# An antibody Fv against a YdhG-like domain

An aspartate sits in the middle of this site on a bacterial YdhG-like domain-containing protein, with a pair of prolines to one side and a phenylalanine to the other. The binder is an antibody Fv, numbered sequentially along each chain.

Target sequence: MLPIHEVESFLKYTPSPLQDIVFELRNLIAEVASDAVEVVRWGGLSYFHEGRGGIVSAGICQIGVHEGYVRLDFIHGAFLSDPKHLLEGNQKAKRYVRIRSYEEAPWGDLKQLIEESSRFDPRSLQFKD

Starting design: VH: EVQLVQSGAEVKKPGSSVKVSCKASGYTFTNYRMHWVRQAPGQGLEWIGEIRPKYDEVLYNQKFKDRATLTVDKSTSTAYMELSSLRSEDTAVYYCARMGEGSKQYGMDVWGQGTLVTVSS VL: DIQMTQSPSSVSASVGDRVTITCKASQSVDDYLAWYQQKPGKSPKLLIYKASNLQSGVPSRFSDSGSGTDFTLTISSLQPEDFATYFCQQYYFTPHTFGGGTKVEIK

Computed backbone of the complex, before any changes:
């Protein structure tokens, strides 16, 4: 995980209520995927497992800030178990959750999605060049 | 009873450092942010930074980013603010103040008594 | 950084007067605005948080109106214990910034 001072330039454009959501998500990711690499990319915080190909193909999730909400993107979201139907989107693989309120966020379910995404091996998708 | 009790007044020389403590009691320390604010004599309030004790996450006012260090000791429910390379313009009362998380209890609802730091040659 | 312009810088008033203090943010802070009271030699005391919510134990003569950039603290009938300095604070963006203060003095 990047030190807080390296994330500060990203966070200074994030309203304080959404900063709380970003910090909680960062801490959930660190808890369940302690070996994940964090980078500032594409206007957000991207998380991936080093050695699984790259930021996109080895992606765990990405935290993005939008007007009025934080978006948690899962690059392989279509392949994750989502029994509570939290995942949104219609792309081939990518899915996301919009988080508007720290107090109302389903933190337990978000942690489970992050954990499952961290364990997901994209090679299980019939890995042929 | 919720209380924030700060360490005593300090007199420092230019170029030295000061570390002010703020001991919390009467609430769950990790459920609230701790802010640090200073007030020079006869002046307004200036935010130094905040720390979230649960994860040791700190945000600084850029004015202080190279000189201020915020830490916590969760086992003693104590927050610390260290300011290095002191100058005479750092003479101020330094306050700790807590702030709640989420949409409720926003605002610094409990303040420490203040710690006067005097920097003089 | 968000500049908080507070006016007036001081006001002379009598017990029973209505006092109005304004606070203007250099850009929208939504409703993430607090008001504090500070008496000489004392720590600040929270009066109002999130623009319109009265802190527990604060008398109902204190009120706030506004959102976005323009906020107004009103003391509907000034009491002897209300002579103090008042500060607004935005906490929407970091750094969290305070207004310059308004000293309410005995006329």
């Amino acid at each position: 995980m990047l030190p807080i001072h390296e994330v500060e330039s990203f966070l200074k454009y994030t309203p304080s209520p959404l900063q709380d959501i970003v910090f909680e998500l960062r801490n959930l990711i660190a808890e369940v995927a302690s070996d994940a690499v964090e980078v500032v990319r594409w206007g957000g915080l991207s998380y991936f497992h080093e050695g699984r190909g790259g930021i996109v193909s080895a992606g765990i999730c990405q935290i993005g800030v939008h007007e009025g909400y934080v978006r948690l993107d899962f690059i392989h979201g279509a392949f994750l178990s989502d029994p509570k139907h939290l995942l949104e989107g219609n792309q081939k693989a990518k899915r996301y959750v919009r988080i508007r309120s720290y107090e109302e966020a389903p933190w337990g379910d978000l942690k489970q999605l992050i954990e499952e995404s961290s364990r997901f091996d994209p090679r299980s998708l019939q890995f042929k060049d | 009873e919720v209380q924030l009790v700060q360490s005593g007044a300090e007199v420092k020389k230019p170029g030295s450092s000061v570390k002010v403590s703020c001991k919390a009691s009467g609430y769950t320390f990790t459920n609230y942010r701790m802010h640090w604010v200073r007030q020079a004599p006869g002046q307004g309030l200036e935010w130094i930074g905040e720390i979230r004790p649960k994860y040791d996450e700190v945000l600084y006012n850029q004015k202080f980013k190279d000189r201020a260090t915020l830490t916590v000791d969760k086992s003693t429910s104590t927050a610390y603010m260290e300011l290095s390379s002191l100058r005479s313009e750092d003479t101020a009362v330094y306050y700790c103040a807590r702030m709640g998380e989420g949409s409720k209890q926003y605002g610094m609802d409990v303040w420490g008594q203040g710690t006067l730091v005097t920097v003089s040659s | 950084d968000i500049q908080m312009t507070q006016s007036p810088s001081s006001v002379s008033a009598s017990v029973g007067d209505r006092v109005t203090i304004t606070c203007k943010a250099s850009q929208s802070v939504d409703d993430y605005l607090a008001w504090y009271q500070q008496k000489p030699g004392k720590s600040p005391k929270l009066l109002i948080y999130k623009a319109s919510n009265l802190q527990s134990g604060v008398p109902s003569r204190f009120s706030d109106s506004g959102s976005g950039t323009d906020f107004t603290l009103t003391i509907s009938s000034l009491q002897p214990e209300d002579f103090a300095t008042y500060f607004c604070q935005q906490y929407y963006f970091t750094p969290h910034t305070f207004g310059g203060g308004t000293k309410v003095e005995i006329k």

All structures and effects on binding described here are computed, and none is measured in a laboratory.

The aspartate is target D20. At the start, it forms salt bridges with heavy-chain R33 and R52, and heavy-chain E101 lies nearby. Heavy-chain Y55, E57 and L59 cover the target helix around F23, E24 and N27, while light-chain Y32, Y92 and F93 meet the target from T14 to P17.

## The prolines and the central aspartate

Given light-chain Y32→V, predicted binding to the target drops. The tyrosine, in CDR-L1, rests against target P17, whereas the valine mutant cannot be placed reliably on the target. An aromatic face is a good partner for a proline ring, and valine is probably too short to take its place.

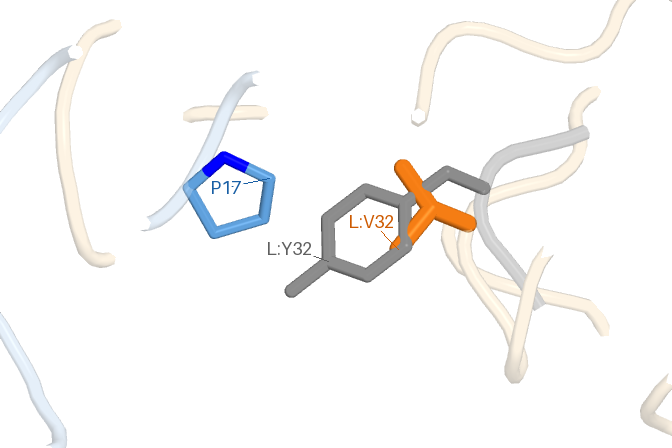
Light-chain Y32→V beside target P17, with the old side chain in gray, the new one in orange and the target in blue. These views use one predicted model apiece and draw its polar contacts as dashes; some don't hold up in repeat predictions, and the text doesn't count them.

The modelled grip of the mutant pairing heavy-chain R52→Y with light-chain Y32→W loosens relative to the start. The first replacement removes the CDR-H2 charge that pairs with target D20, and the second enlarges the ring beside target P17. The new arrangement is uncertain, and neither replacement can be blamed alone.

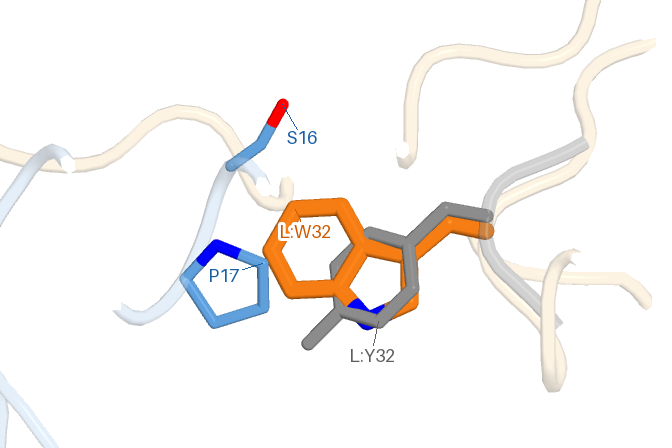
Light-chain Y32→W with target S16 and P17.

The prediction places light-chain Y92→E below the starting design. This CDR-L3 tyrosine lies against target P15 and P17, and its backbone hydrogen-bonds to that of target S16. Glutamate's contacts are unresolved, but a charged carboxylate seems a poor substitute for a ring against nonpolar prolines.

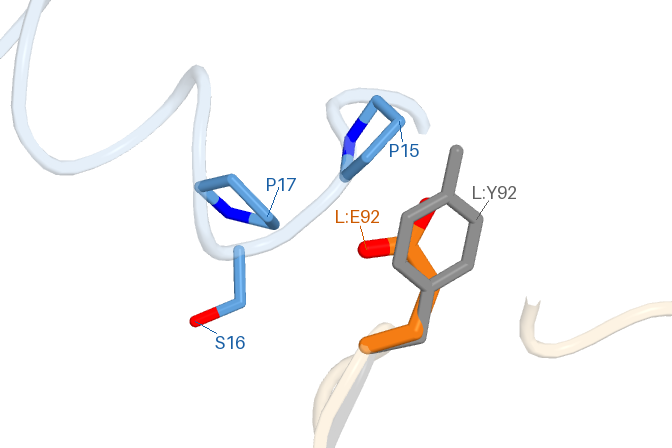
Light-chain Y92→E, laid onto the earlier design's pose, with target P15, S16 and P17.

For heavy-chain R33→Y, in CDR-H1, the predicted outcome is a loss of affinity. Arginine makes a salt bridge with target D20, which a neutral tyrosine cannot do. The mutant has no dependable pose, so the missing charge pair is a likely explanation drawn from chemistry.

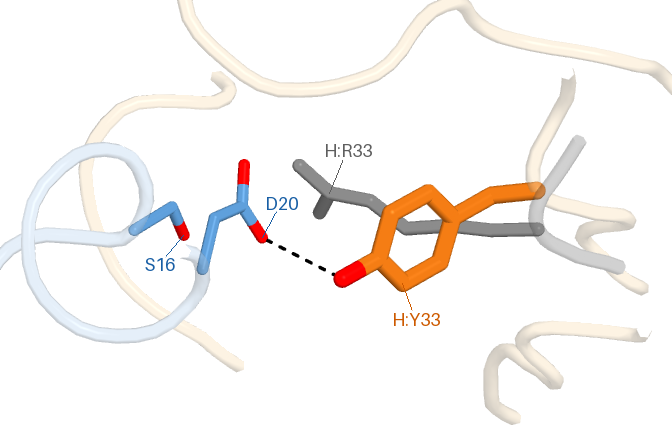
Heavy-chain R33→Y with target S16 and D20.

When light-chain Y92→T is introduced into the starting design, computed binding declines. Threonine keeps a hydroxyl but lacks the broad ring that spans target P15 and P17. Where it settles is unclear, though the result suggests that glutamate's charge is not the whole reason for the earlier loss at this position.

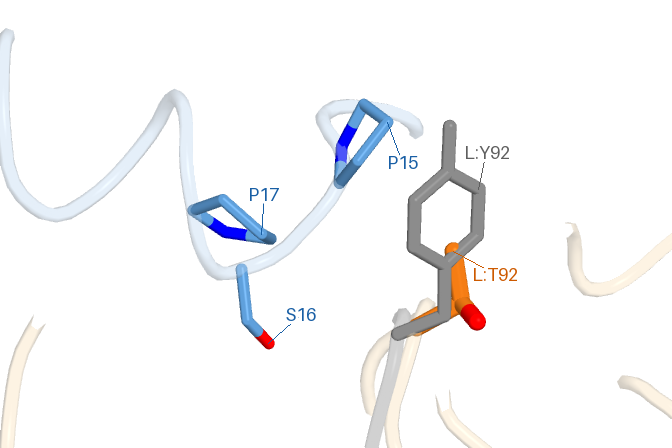
Light-chain Y92→T with target P15, S16 and P17.

With light-chain Y92→S, binding is predicted to drop, and no convincing complex emerges. Serine could in principle keep the backbone hydrogen bond to target S16, but it offers the prolines little surface. The side chain therefore appears to matter in its own right.

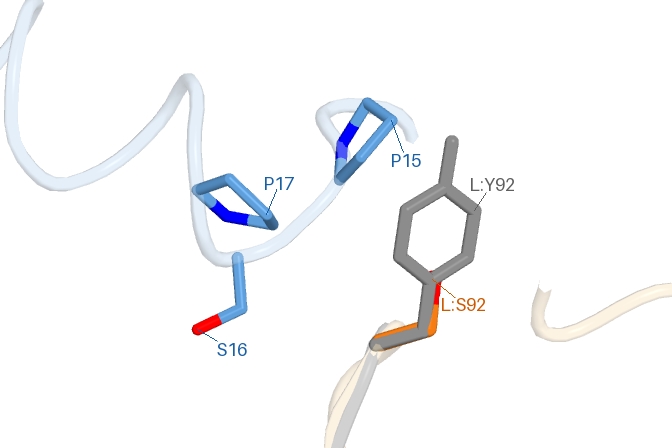
Light-chain Y92→S, overlaid on the earlier design's pose, with target P15, S16 and P17.

## The helix face and its margins

The expected grip of the heavy-chain E57→R mutant loosens. In CDR-H2, the glutamate touches target I4 and F23 and hydrogen-bonds to target N27. Arginine is longer and oppositely charged, so it might crowd this patch or repel nearby target R26, but its placement is too uncertain to tell.

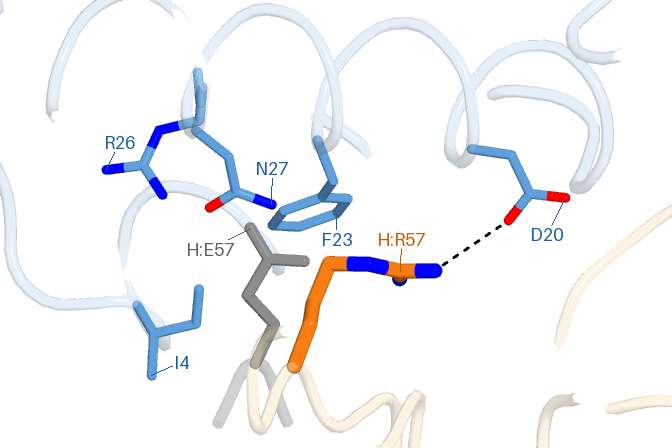
Heavy-chain E57→R among target I4, F23, R26 and N27.

Heavy-chain Y106→R together with light-chain T94→L is predicted to fall below the best design so far, which is still the start. Heavy-chain Y106, in CDR-H3, has no consistent contact with the target, and light-chain T94 only grazes target K12 and Q19. The mutant yields no trustworthy pose, and these contacts do not explain the loss.

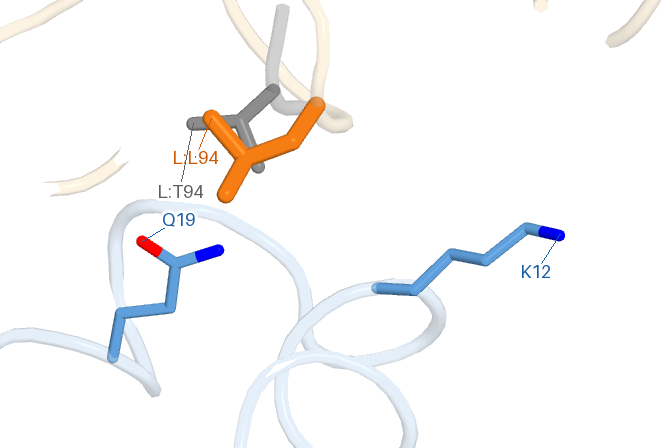
Light-chain T94→L with target K12 and Q19.

For heavy-chain R52→I, the predicted outcome is a gain of affinity. The salt bridge to target D20 gives way to nonpolar contact with target F23. Around it, heavy-chain R33 gains a hydrogen bond to target Q19, heavy-chain Y55 meets F23, and heavy-chain E57 trades its hydrogen bond to target N27 for a salt bridge with target R26. In this setting, the new packing and rearrangements seem to outweigh the lost charge pair. The replacement is carried forward.

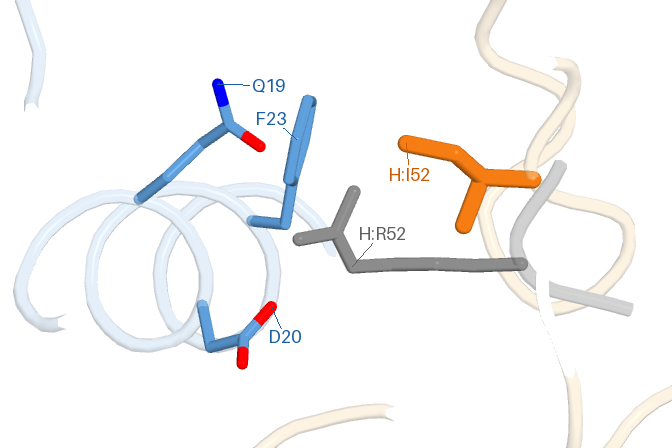
Heavy-chain R52→I with target Q19, D20 and F23.

## CDR-H3 and its surroundings

When heavy-chain E101→K and light-chain Y92→K enter the best design so far, predicted binding declines steeply. Heavy-chain E101 holds a negative charge close to target D20, so lysine looks reasonable there, but the other lysine removes the ring lying on target P15 and P17. Neither can be positioned with confidence. Earlier mutants cast suspicion on the light-chain replacement, although this pair cannot separate the two effects.

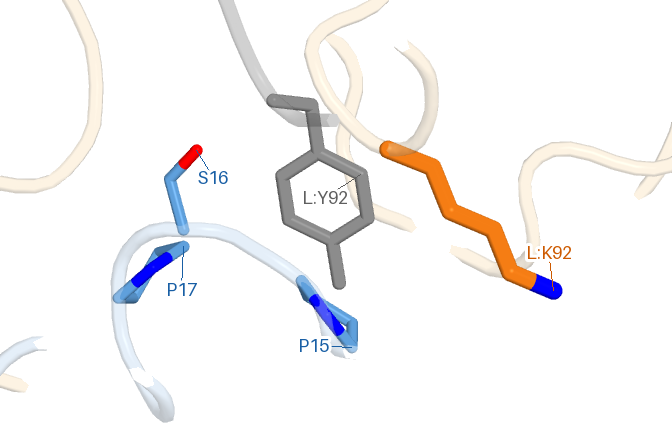
Light-chain Y92→K with target P15, S16 and P17.

Given heavy-chain E101→M alone, computed binding rises. Methionine lies against target D20 where glutamate brings a like charge close, so relief of repulsion is the probable benefit. Heavy-chain Q105 also gains a hydrogen bond to the backbone of target S16, while packing is lost between heavy-chain S103 and target E103, and between light-chain Y32 and target S16. Heavy-chain M101 joins I52 in the best design so far.

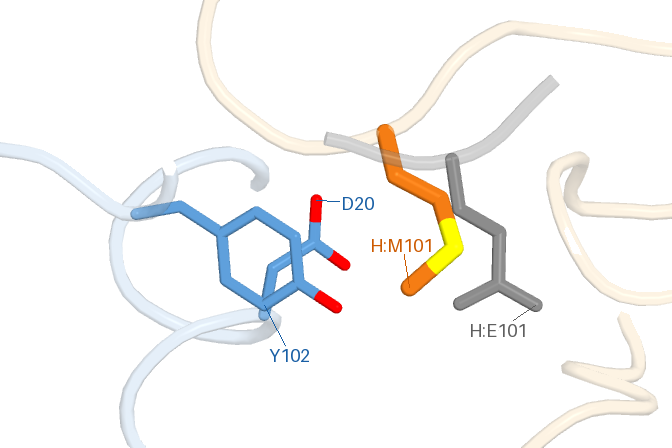
Heavy-chain E101→M with target D20 and Y102.

The modelled grip of the mutant with heavy-chain Y55→T and Q105→G loosens greatly. The tyrosine covers target F23, E24 and N27 and hydrogen-bonds to target E24 and Y102, whereas threonine reaches only N27. The glutamine hydrogen-bonds to target D20 and the S16 backbone, whereas glycine makes no lasting contact. Heavy-chain K54 also loses its hydrogen bond to target Y102. Both replacements thin the interface, and glycine may make CDR-H3 more flexible, but their shares of the loss are unknown.

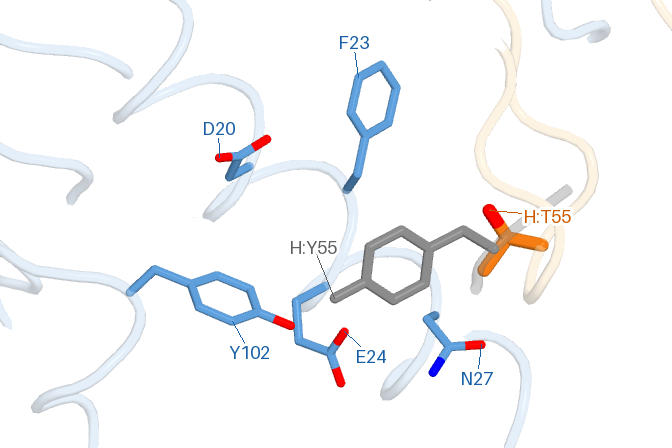
Heavy-chain Y55→T among target F23, E24, N27 and Y102.

## CDR-H2 and CDR-L3

The prediction puts heavy-chain I52→R with light-chain F93→W above the best design so far. Arginine recovers its salt bridge with target D20 and also touches target F23. The light-chain tryptophan keeps phenylalanine's contacts with target Y13 and P15, but not T14. Hydrogen bonds form from heavy-chain R33 to target S16, heavy-chain E57 to target N27, and the heavy-chain K104 backbone to target E103. Meanwhile, heavy-chain K54 loses its bond to target Y102, and heavy-chain Y55 gives up its packing against target F23 and its bond to E24.

Both replacements are kept, and neither earns the credit alone. Arginine may suit this position better now that heavy-chain 101 is methionine, or tryptophan may supply the gain.

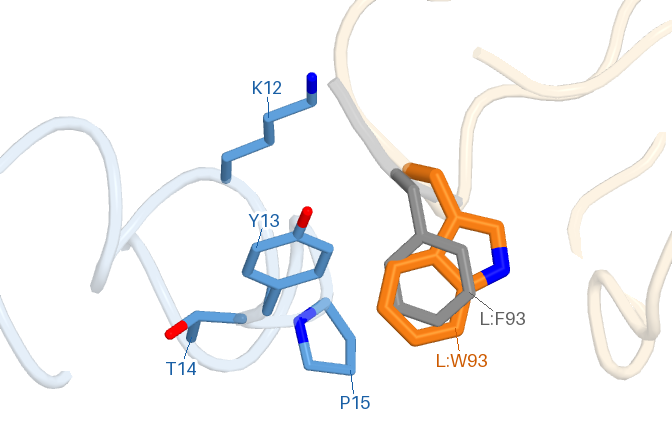
Light-chain F93→W with target K12, Y13, T14 and P15.

For light-chain Y92→F, the predicted outcome is essentially no change in affinity. Phenylalanine preserves the contacts with target P15 and P17 and the backbone hydrogen bond with target S16. Set beside the losses with glutamate, threonine and serine, this suggests that the ring does the work and the hydroxyl is dispensable. The best design so far keeps its tyrosine.

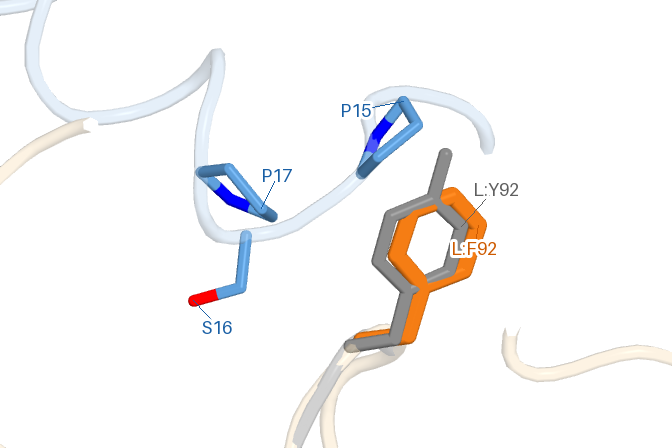
Light-chain Y92→F with target P15, S16 and P17.

When heavy-chain R52→K is introduced, expected binding declines. Lysine retains the salt bridge with target D20 but loses contact with target F23. Heavy-chain R33 no longer hydrogen-bonds to target S16, heavy-chain M101 leaves D20, and the negative charge of heavy-chain E50 comes close to that aspartate. Heavy-chain Y55 regains its bond to target E24, apparently without making up the difference. Arginine's flat guanidinium group seems to offer a fit that charge alone does not, and arginine stays.

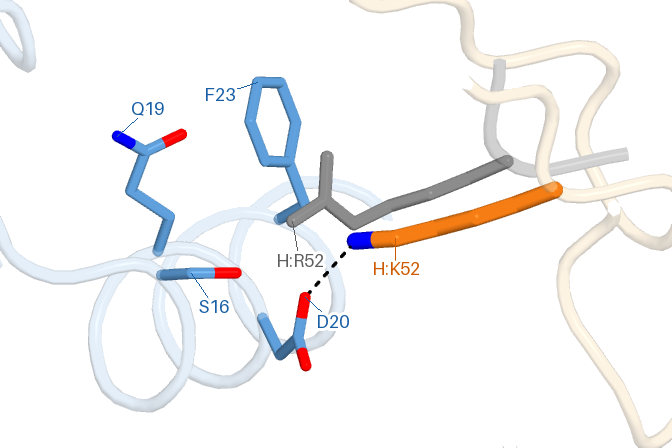
Heavy-chain R52→K with target S16, Q19, D20 and F23.

## The interface as a whole

The best design overall carries heavy-chain E101→M and light-chain F93→W, with heavy-chain 52 back at its original arginine. It is predicted to bind far better than the start, and its modelled interface is moderately confident.

Final design: VH: EVQLVQSGAEVKKPGSSVKVSCKASGYTFTNYRMHWVRQAPGQGLEWIGEIRPKYDEVLYNQKFKDRATLTVDKSTSTAYMELSSLRSEDTAVYYCARMGMGSKQYGMDVWGQGTLVTVSS VL: DIQMTQSPSSVSASVGDRVTITCKASQSVDDYLAWYQQKPGKSPKLLIYKASNLQSGVPSRFSDSGSGTDFTLTISSLQPEDFATYFCQQYYWTPHTFGGGTKVEIK

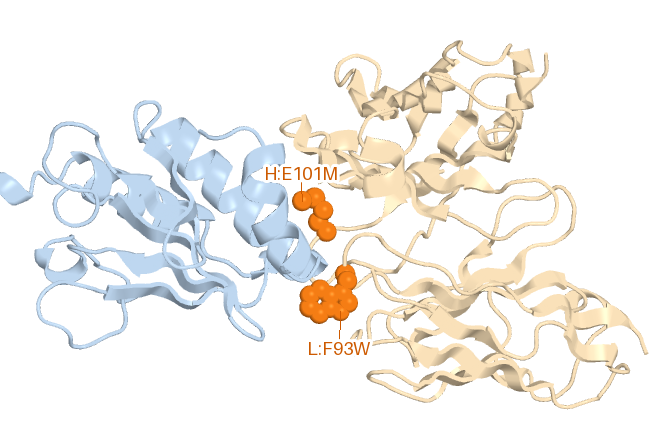
The whole final complex, with the target in pale blue, the binder in pale orange and the side chains that differ from the start as orange spheres.

Around target D20, the predictions favor arginine at heavy-chain 33 and neutral methionine at heavy-chain 101, with heavy-chain Q105 retained as a hydrogen-bond donor. At heavy-chain 52, they favor a side chain that reaches target F23: isoleucine does so in the starting context, and arginine in the final one while also pairing with D20. Further along the helix, the preferred design keeps a large tyrosine at heavy-chain 55 and glutamate at 57. Over the target's prolines, the predictions favor aromatic rings on the light chain: tyrosine at 32, tyrosine or phenylalanine at 92, and tryptophan at 93, though this last is tested only in a pair.

They argue against small or charged side chains over the prolines, an acid beside target D20, arginine at heavy-chain 57, lysine in place of heavy-chain R52, and shrinking heavy-chain 55 and 105 together.